Interviewer: What surface does the binder cover? The target is a NUDIX domain-containing protein from Rickettsiales: MPIHVVPHLILMHGDNIFLSRRAATQKFSPGYWHCVSGTIEDGETPREAITRETKEEIGITLSNPPKLVVTVSVREQDFVNEAQVFDGLSLFFLGTLEEGQIPFNNEPTKQDLIGWFFIRNLPSPIVPSVKFGVTCFVQGQNYGEFQNLR

The starting binder has 91 residues: KKFTKEELKKIAQFFEKNRKKGKLDLDEEELKEFREDLKEFLKDRDGEEKLFFFKQAFGVYNFLFGNDNFDKQLEDFMKLMEPFIEEILKQ

Computed backbone of the complex, before any changes:
Amino acid sequence: MPIHVVPHLILMHGDNIFLSRRAATQKFSPGYWHCVSGTIEDGETPREAITRETKEEIGITLSNPPKLVVTVSVREQDFVNEAQVFDGLSLFFLGTLEEGQIPFNNEPTKQDLIGWFFIRNLPSPIVPSVKFGVTCFVQGQNYGEFQNLR
Amino acid sequence: KKFTKEELKKIAQFFEKNRKKGKLDLDEEELKEFREDLKEFLKDRDGEEKLFFFKQAFGVYNFLFGNDNFDKQLEDFMKLMEPFIEEILKQ
């Protein structure tokens, strides 16, 4: 069985992290806050994928390659759609917003709100594995394991 | 139809020029001018387009003016945009 690999972006500006809220129409965790993230396409590295997703989702071109800072082994059953299970690796890449860049919601059918949050006071509800990964980053832990299967 | 990148930049510039000590602080005349400019900017948009605009504008507002209290910031933004939000809700 193949394991899924999903890159995530920890996009920082000062002490604030950028998050988006999943649209009500999403299958996994509708209405939950999460990081910029997405599917790795054929021929992409995870770094290339998250760089592309950042432009597609919020219109930001990262001129410096984002750095992998946390890997989380994830087995997560969705609280909203309990039939949805993610079993794989979440790769959290660190990026910094460059001067003059302003994110905007470039995919309003997939996310309905964007925002900056103090990284030590994350919003609720937030995807639990994402909260775990961001917490690892804050604590300087580069690997963690998250499971909430019932 | 979503707003262009140039239109979003104009929103950012508009908020930034009214920024005072890290806050959006408009006296009555400035508030009136702000709302008149915004009314003209949105005059040909339908309710769905206006709602999309306000979600994007809040993102820019949140970015430029900090996030000490997200809920308070959203409340302040809603008061700033109140006439336009009321118009949409009546439709």

Designer: It covers strands bearing the target's W33, W116 and F117, and a neighbouring loop running through I102, F104 and P108. All structures and binding changes here are predictions, not laboratory measurements.

Interviewer: How do the binder mutations Q56N and L64I affect binding?

Designer: Predicted binding improves, and this mutant becomes the template. In helix 3, the shorter N56 only grazes target F104 and N105, losing a hydrogen bond, while position 64 makes no lasting contact either way. Binder L8 gains target I102 and F70 gains target L113, so the benefit may be indirect.

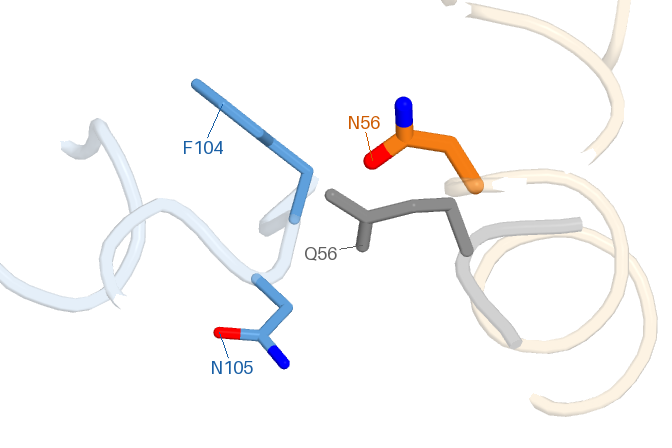
Q56N beside target F104 and N105, with the old side chain gray, the new orange and target residues blue. In every panel, a dashed line is a polar contact in that particular model; only those that persist from model to model count as bonds in the text.

Interviewer: Do T4N, N62Q and F63L do anything to binding?

Designer: Yes, they weaken it sharply in the model, which finds no reliable placement. The template stays. Its T4 touches target F104, N62 hydrogen-bonds to target W116's backbone, and F63 fills a pocket of target H13, L97, I102 and W116. Disturbing any could matter.

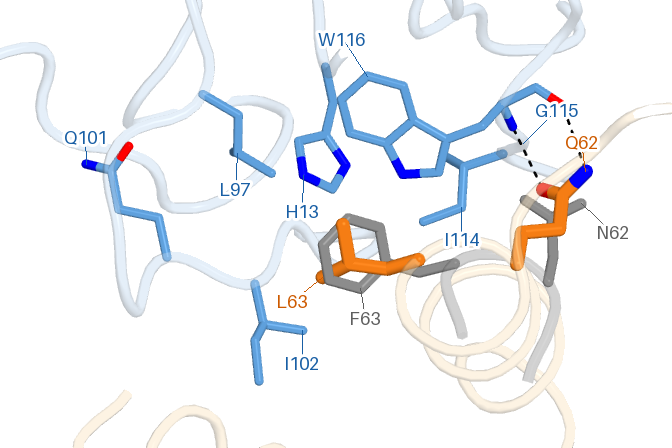
F63L and N62Q near target H13, L97, I102 and W116.

Interviewer: K9A, A12S, F70T and L74F: tighter, looser or the same?

Designer: Much looser, by prediction, with no trustworthy arrangement. Three of these positions only skim the target, but F70 in helix 4 rests against target W33, L113 and F117. Small, polar threonine plausibly cannot cover that hydrophobic patch.

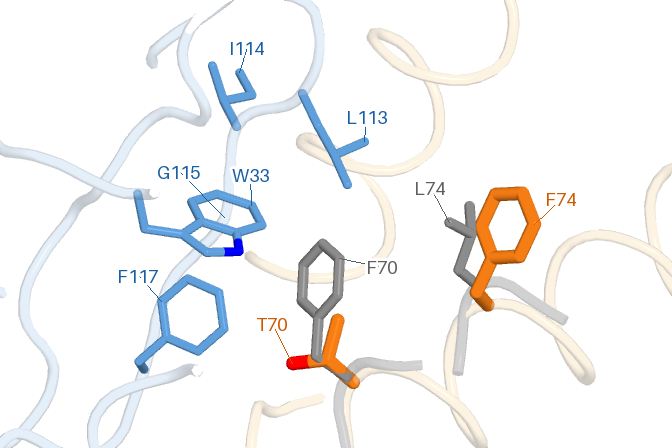
F70T and L74F near target W33, L113 and F117.

Interviewer: Would K9L, K10L, F63L and N67D tighten or loosen the grip?

Designer: Loosen it, the model says. L9 gains a firmer contact with target I102, and position 10 stays uninvolved. But L63 loses I102, and D67 lacks the asparagine's hydrogen bond to target W116. Either loss might contribute.

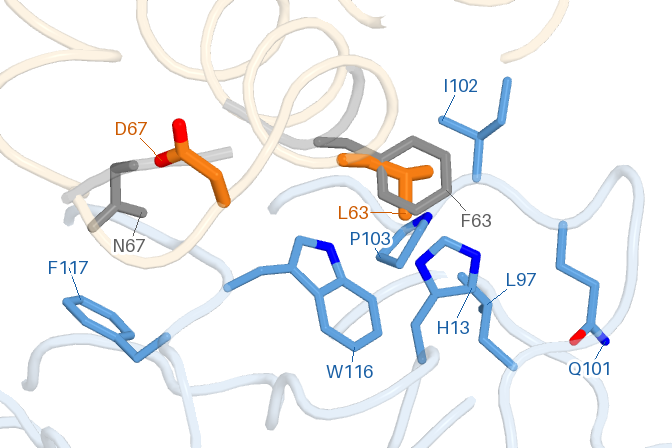
F63L and N67D near target H13, L97, I102 and W116.

Interviewer: Characterise the effect of L8A, F65L and D68G.

Designer: Predicted binding improves greatly, making this the template. Alanine in helix 1 touches target I102 and F104 more lightly than leucine, while binder F3 now reaches F104. Position 65 remains outside the interface. G68 brushes target W116 through F118, and glycine may let that binder loop settle closer, though the mutations share the credit.

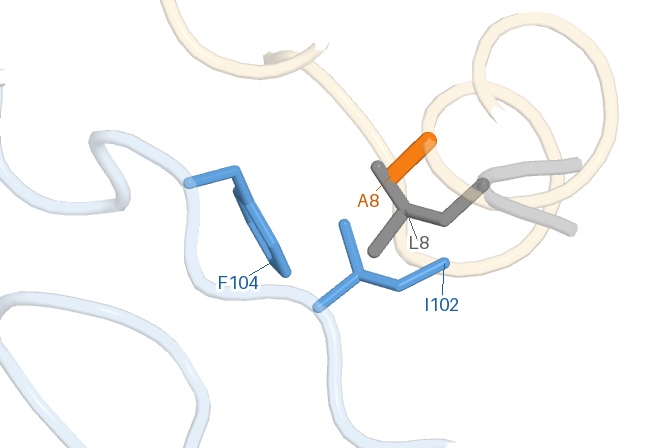
L8A beside target I102 and F104.

Interviewer: Do K9L, E16R and F52D change anything?

Designer: Yes, they strengthen modelled binding and are carried forward. L9 keeps the contact with target I102, a good chemical match, and binder R16 just reaches it. D52 retains target P108 but gives up N105. Meanwhile, binder K2 forms hydrogen bonds with target N106, which may explain some of the gain.

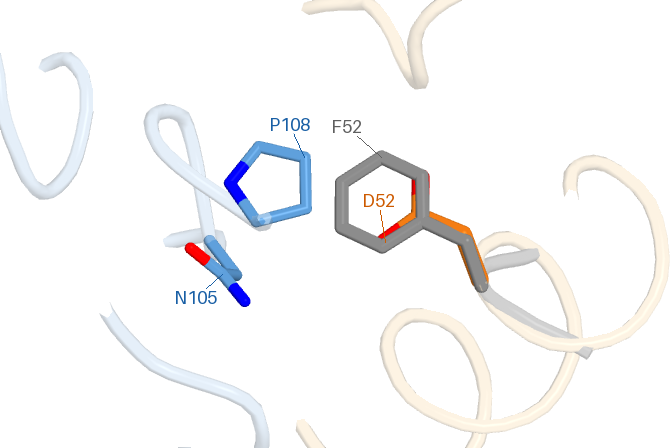
F52D beside target N105 and P108.

Interviewer: Your verdict on F41L, F53V and V60I?

Designer: About the same predicted binding, so the template is unchanged. Positions 41 and 53 have no persistent target contact, and I60 meets target I102 as valine does. There seems to be room for the extra methyl group.

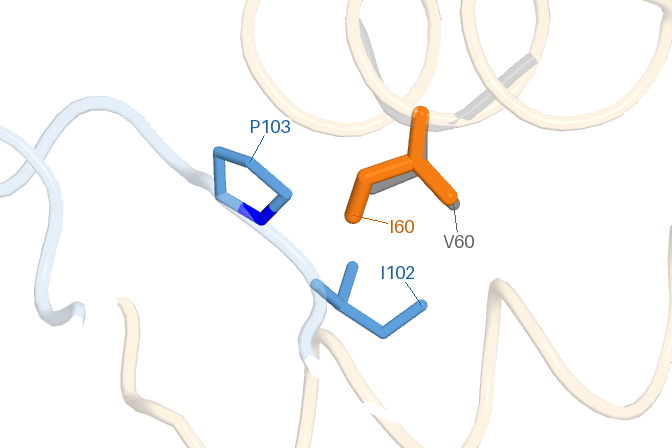
V60I beside target I102 and P103.

Interviewer: What would K2H, D52E and I64H do to the grip?

Designer: Loosen it considerably, in the prediction. H2 rests on target P108 and loses lysine's hydrogen bonds to target N106. E52 still touches P108, while H64 loses a faint contact with target I102. The missing bonds are a plausible cause.

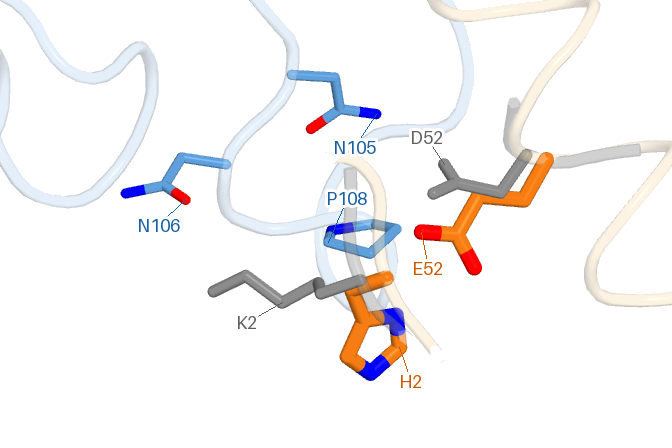
K2H and D52E near target N105, N106 and P108.

Interviewer: How does binding respond to K2R, F3I, N62R and F63L?

Designer: It suffers badly in the model, leaving no dependable complex. These mutations alter the contacts with target N106, F104, W116 and the hydrophobic pocket all at once, so blame cannot be assigned.

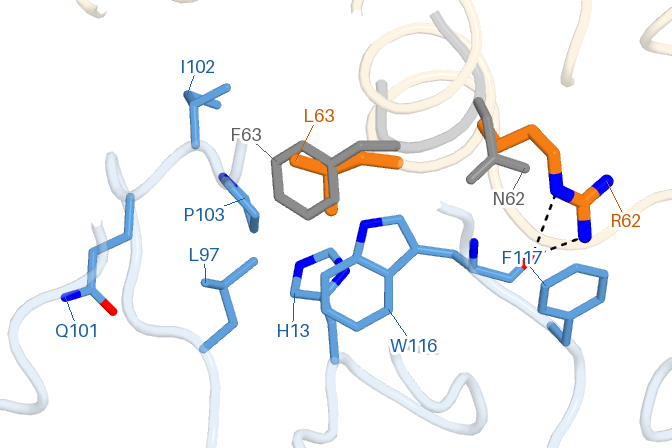
F63L and N62R near target H13, L97, I102 and W116.

Interviewer: Do D52E, N56F, G59A and F63Y make a difference?

Designer: Yes, predicted binding is far weaker. Y63 keeps the pocket and adds a hydrogen bond to target Q101's backbone, and A59 gains firmer contact with target I114. However, E52 slips from target P108, and F56 trades a hydrogen bond to target N105 for contact with F104, which binder F3 loses. The added bulk may unsettle the fit.

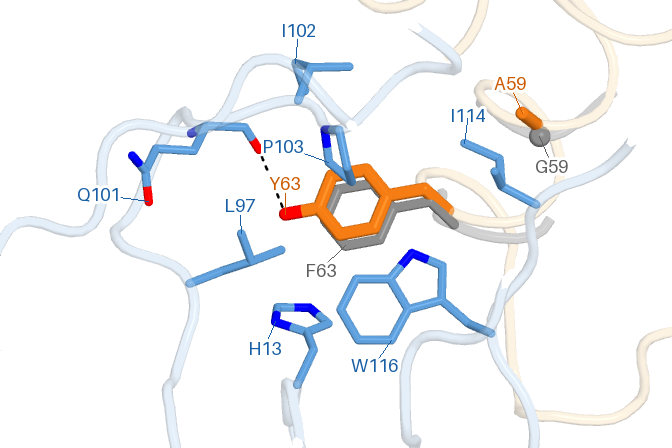
F63Y and G59A near target Q101, I102, I114 and W116.

Interviewer: Tighter or looser with K55S, F63L and G68L?

Designer: Far looser, as computed. L63 keeps all the pocket's partners this time, so lost pocket contacts don't explain it. The short S55 only grazes target L113, which lysine lies against, and L68 loses glycine's light contact with the target strand.

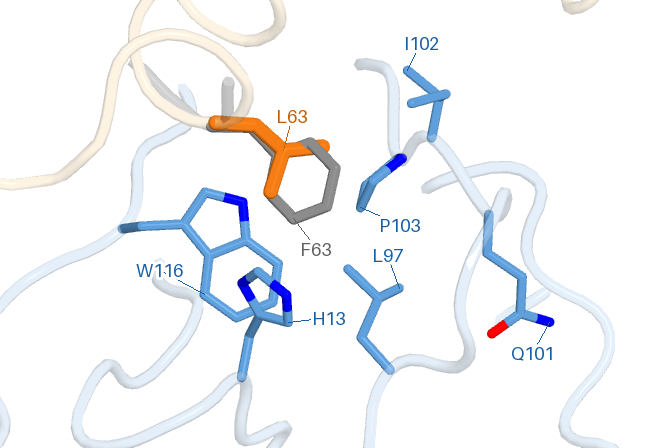
F63L among target H13, L97, I102 and W116.

Interviewer: Would L9A, N56L and N62H strengthen the hold?

Designer: They are expected to weaken it severely, and no convincing placement emerges. Alanine offers target I102 less surface. The template's asparagines hydrogen-bond to the backbone of target N105 and W116, which leucine's side chain cannot do and histidine may be the wrong shape for.

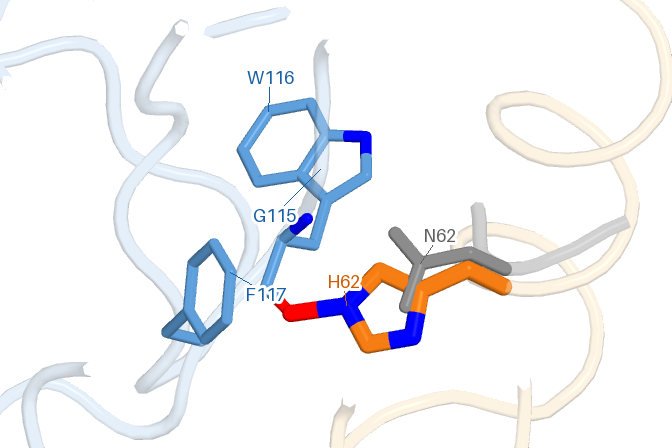
N62H beside target G115, W116 and F117.

Interviewer: Describe the effect of A12I, F63M and F70I.

Designer: Predicted binding falls steeply, with the binder's position uncertain. A12 already touches target I102, so isoleucine may crowd it. Both aromatic rings also disappear, from the pocket and the target W33 patch, suggesting that hydrophobicity alone may not suffice.

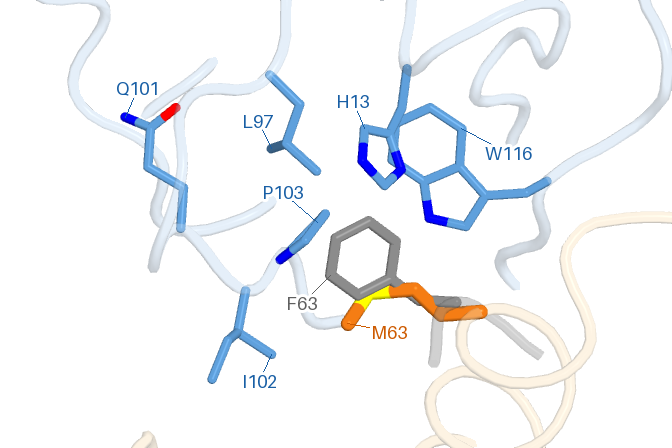
F63M among target H13, L97, I102 and W116.

Interviewer: Do K2Y and F3H matter?

Designer: Yes, modelled binding weakens greatly. Y2 loses target N106 altogether. H3 leaves target F104 for P108 and a hydrogen bond to N105's backbone, which apparently doesn't compensate. Binder D52 and K55 lose contacts too.

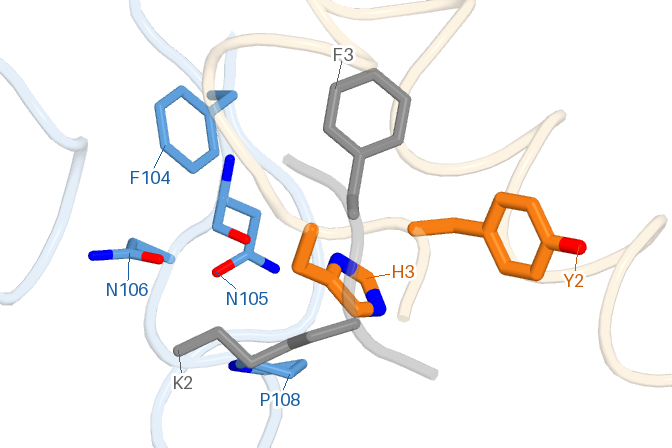
F3H and K2Y near target F104, N105, N106 and P108.

Interviewer: And the verdict on K39R, G47K, F53V and N67D?

Designer: Tighter, by prediction, and this becomes the template. The first three make no lasting target contact, and D67, previously an uninvolved asparagine, only brushes target N16. The gains are elsewhere: binder G68 pairs backbones with target F118, K55 hydrogen-bonds to target D112's backbone, and F70 regains target L113. Unlike in the earlier N67D mutant, position 67 has no hydrogen bond to lose.

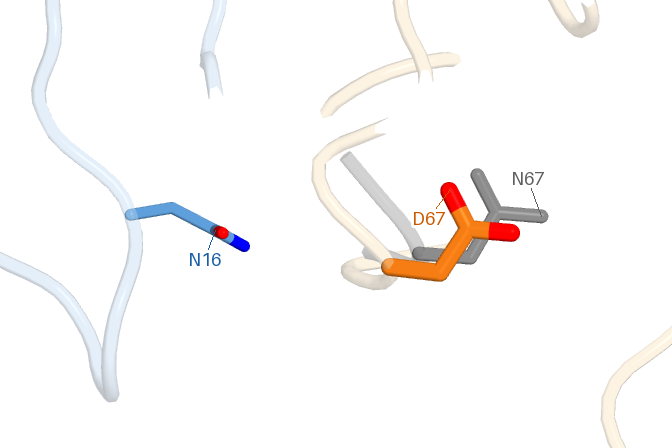
N67D beside target N16.

Interviewer: Would F3W, V60I and N62L tighten or loosen things?

Designer: Loosen them greatly, the model predicts. W3 keeps target F104 and I60 keeps I102. L62 lies against target G115 and W116 but cannot make asparagine's hydrogen bond. Since V60I appears in a neutral mutant, suspicion falls on that lost bond or the bulkier tryptophan.

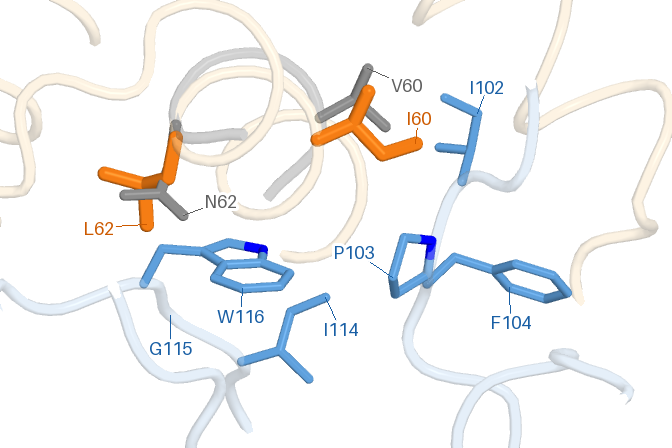
N62L and V60I near target I102, G115 and W116.

Interviewer: What is the effect of K2N, A12R and F70I?

Designer: Predicted binding suffers heavily, and no credible pose is found. Asparagine may be too short to reach target N106, arginine too large beside I102, and isoleucine too narrow for the W33 and F117 patch.

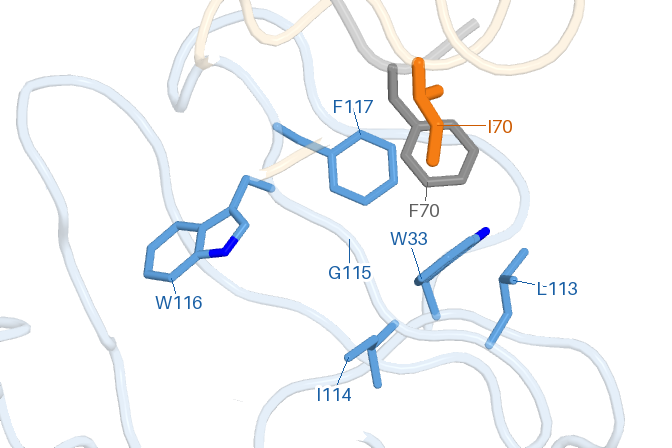
F70I near target W33, L113 and F117.

Interviewer: Which design comes out best overall?

Designer: The template completed by K39R, G47K, F53V and N67D, whose predicted interface is confident and far better than the starting one: KKFTKEEALKIAQFFRKNRKKGKLDLDEEELKEFREDLREFLKDRDKEEKLDVFKNAFGVYNFILGDGNFDKQLEDFMKLMEPFIEEILKQ

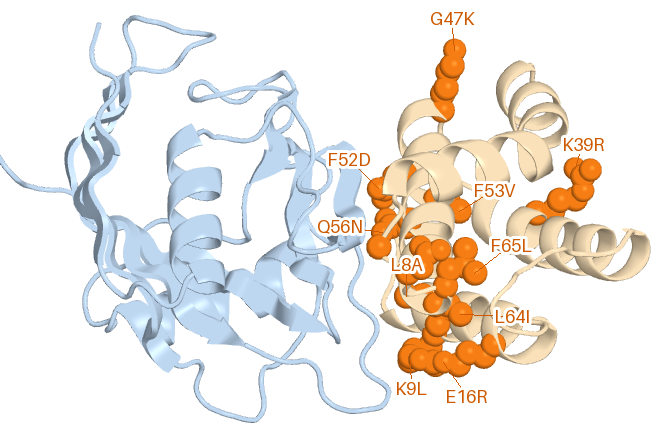
The final complex, with the target pale blue, the binder pale orange and side chains changed from the start as orange spheres.

Interviewer: So what does this target want from a binder?

Designer: The predictions favor two aromatic anchors: F63 in the pocket of target H13, L97, I102 and W116, and F70 against target W33, L113 and F117. Around target I102 and F104, they favor F3, small alanines at 8 and 12, and aliphatic L9 and V60.

They also favor well-placed polar groups: K2 for target N106, and K55, N56 and N62 for the backbone of target D112, N105 and W116. Glycine at 68 seems to suit backbone pairing with target F118.

Avoid replacing K2, F3, N62, F63 or F70, or putting large hydrophobic side chains at 56 or 68. Every mutant doing so is predicted to bind worse, though each carries several mutations, so individual contributions remain inferences.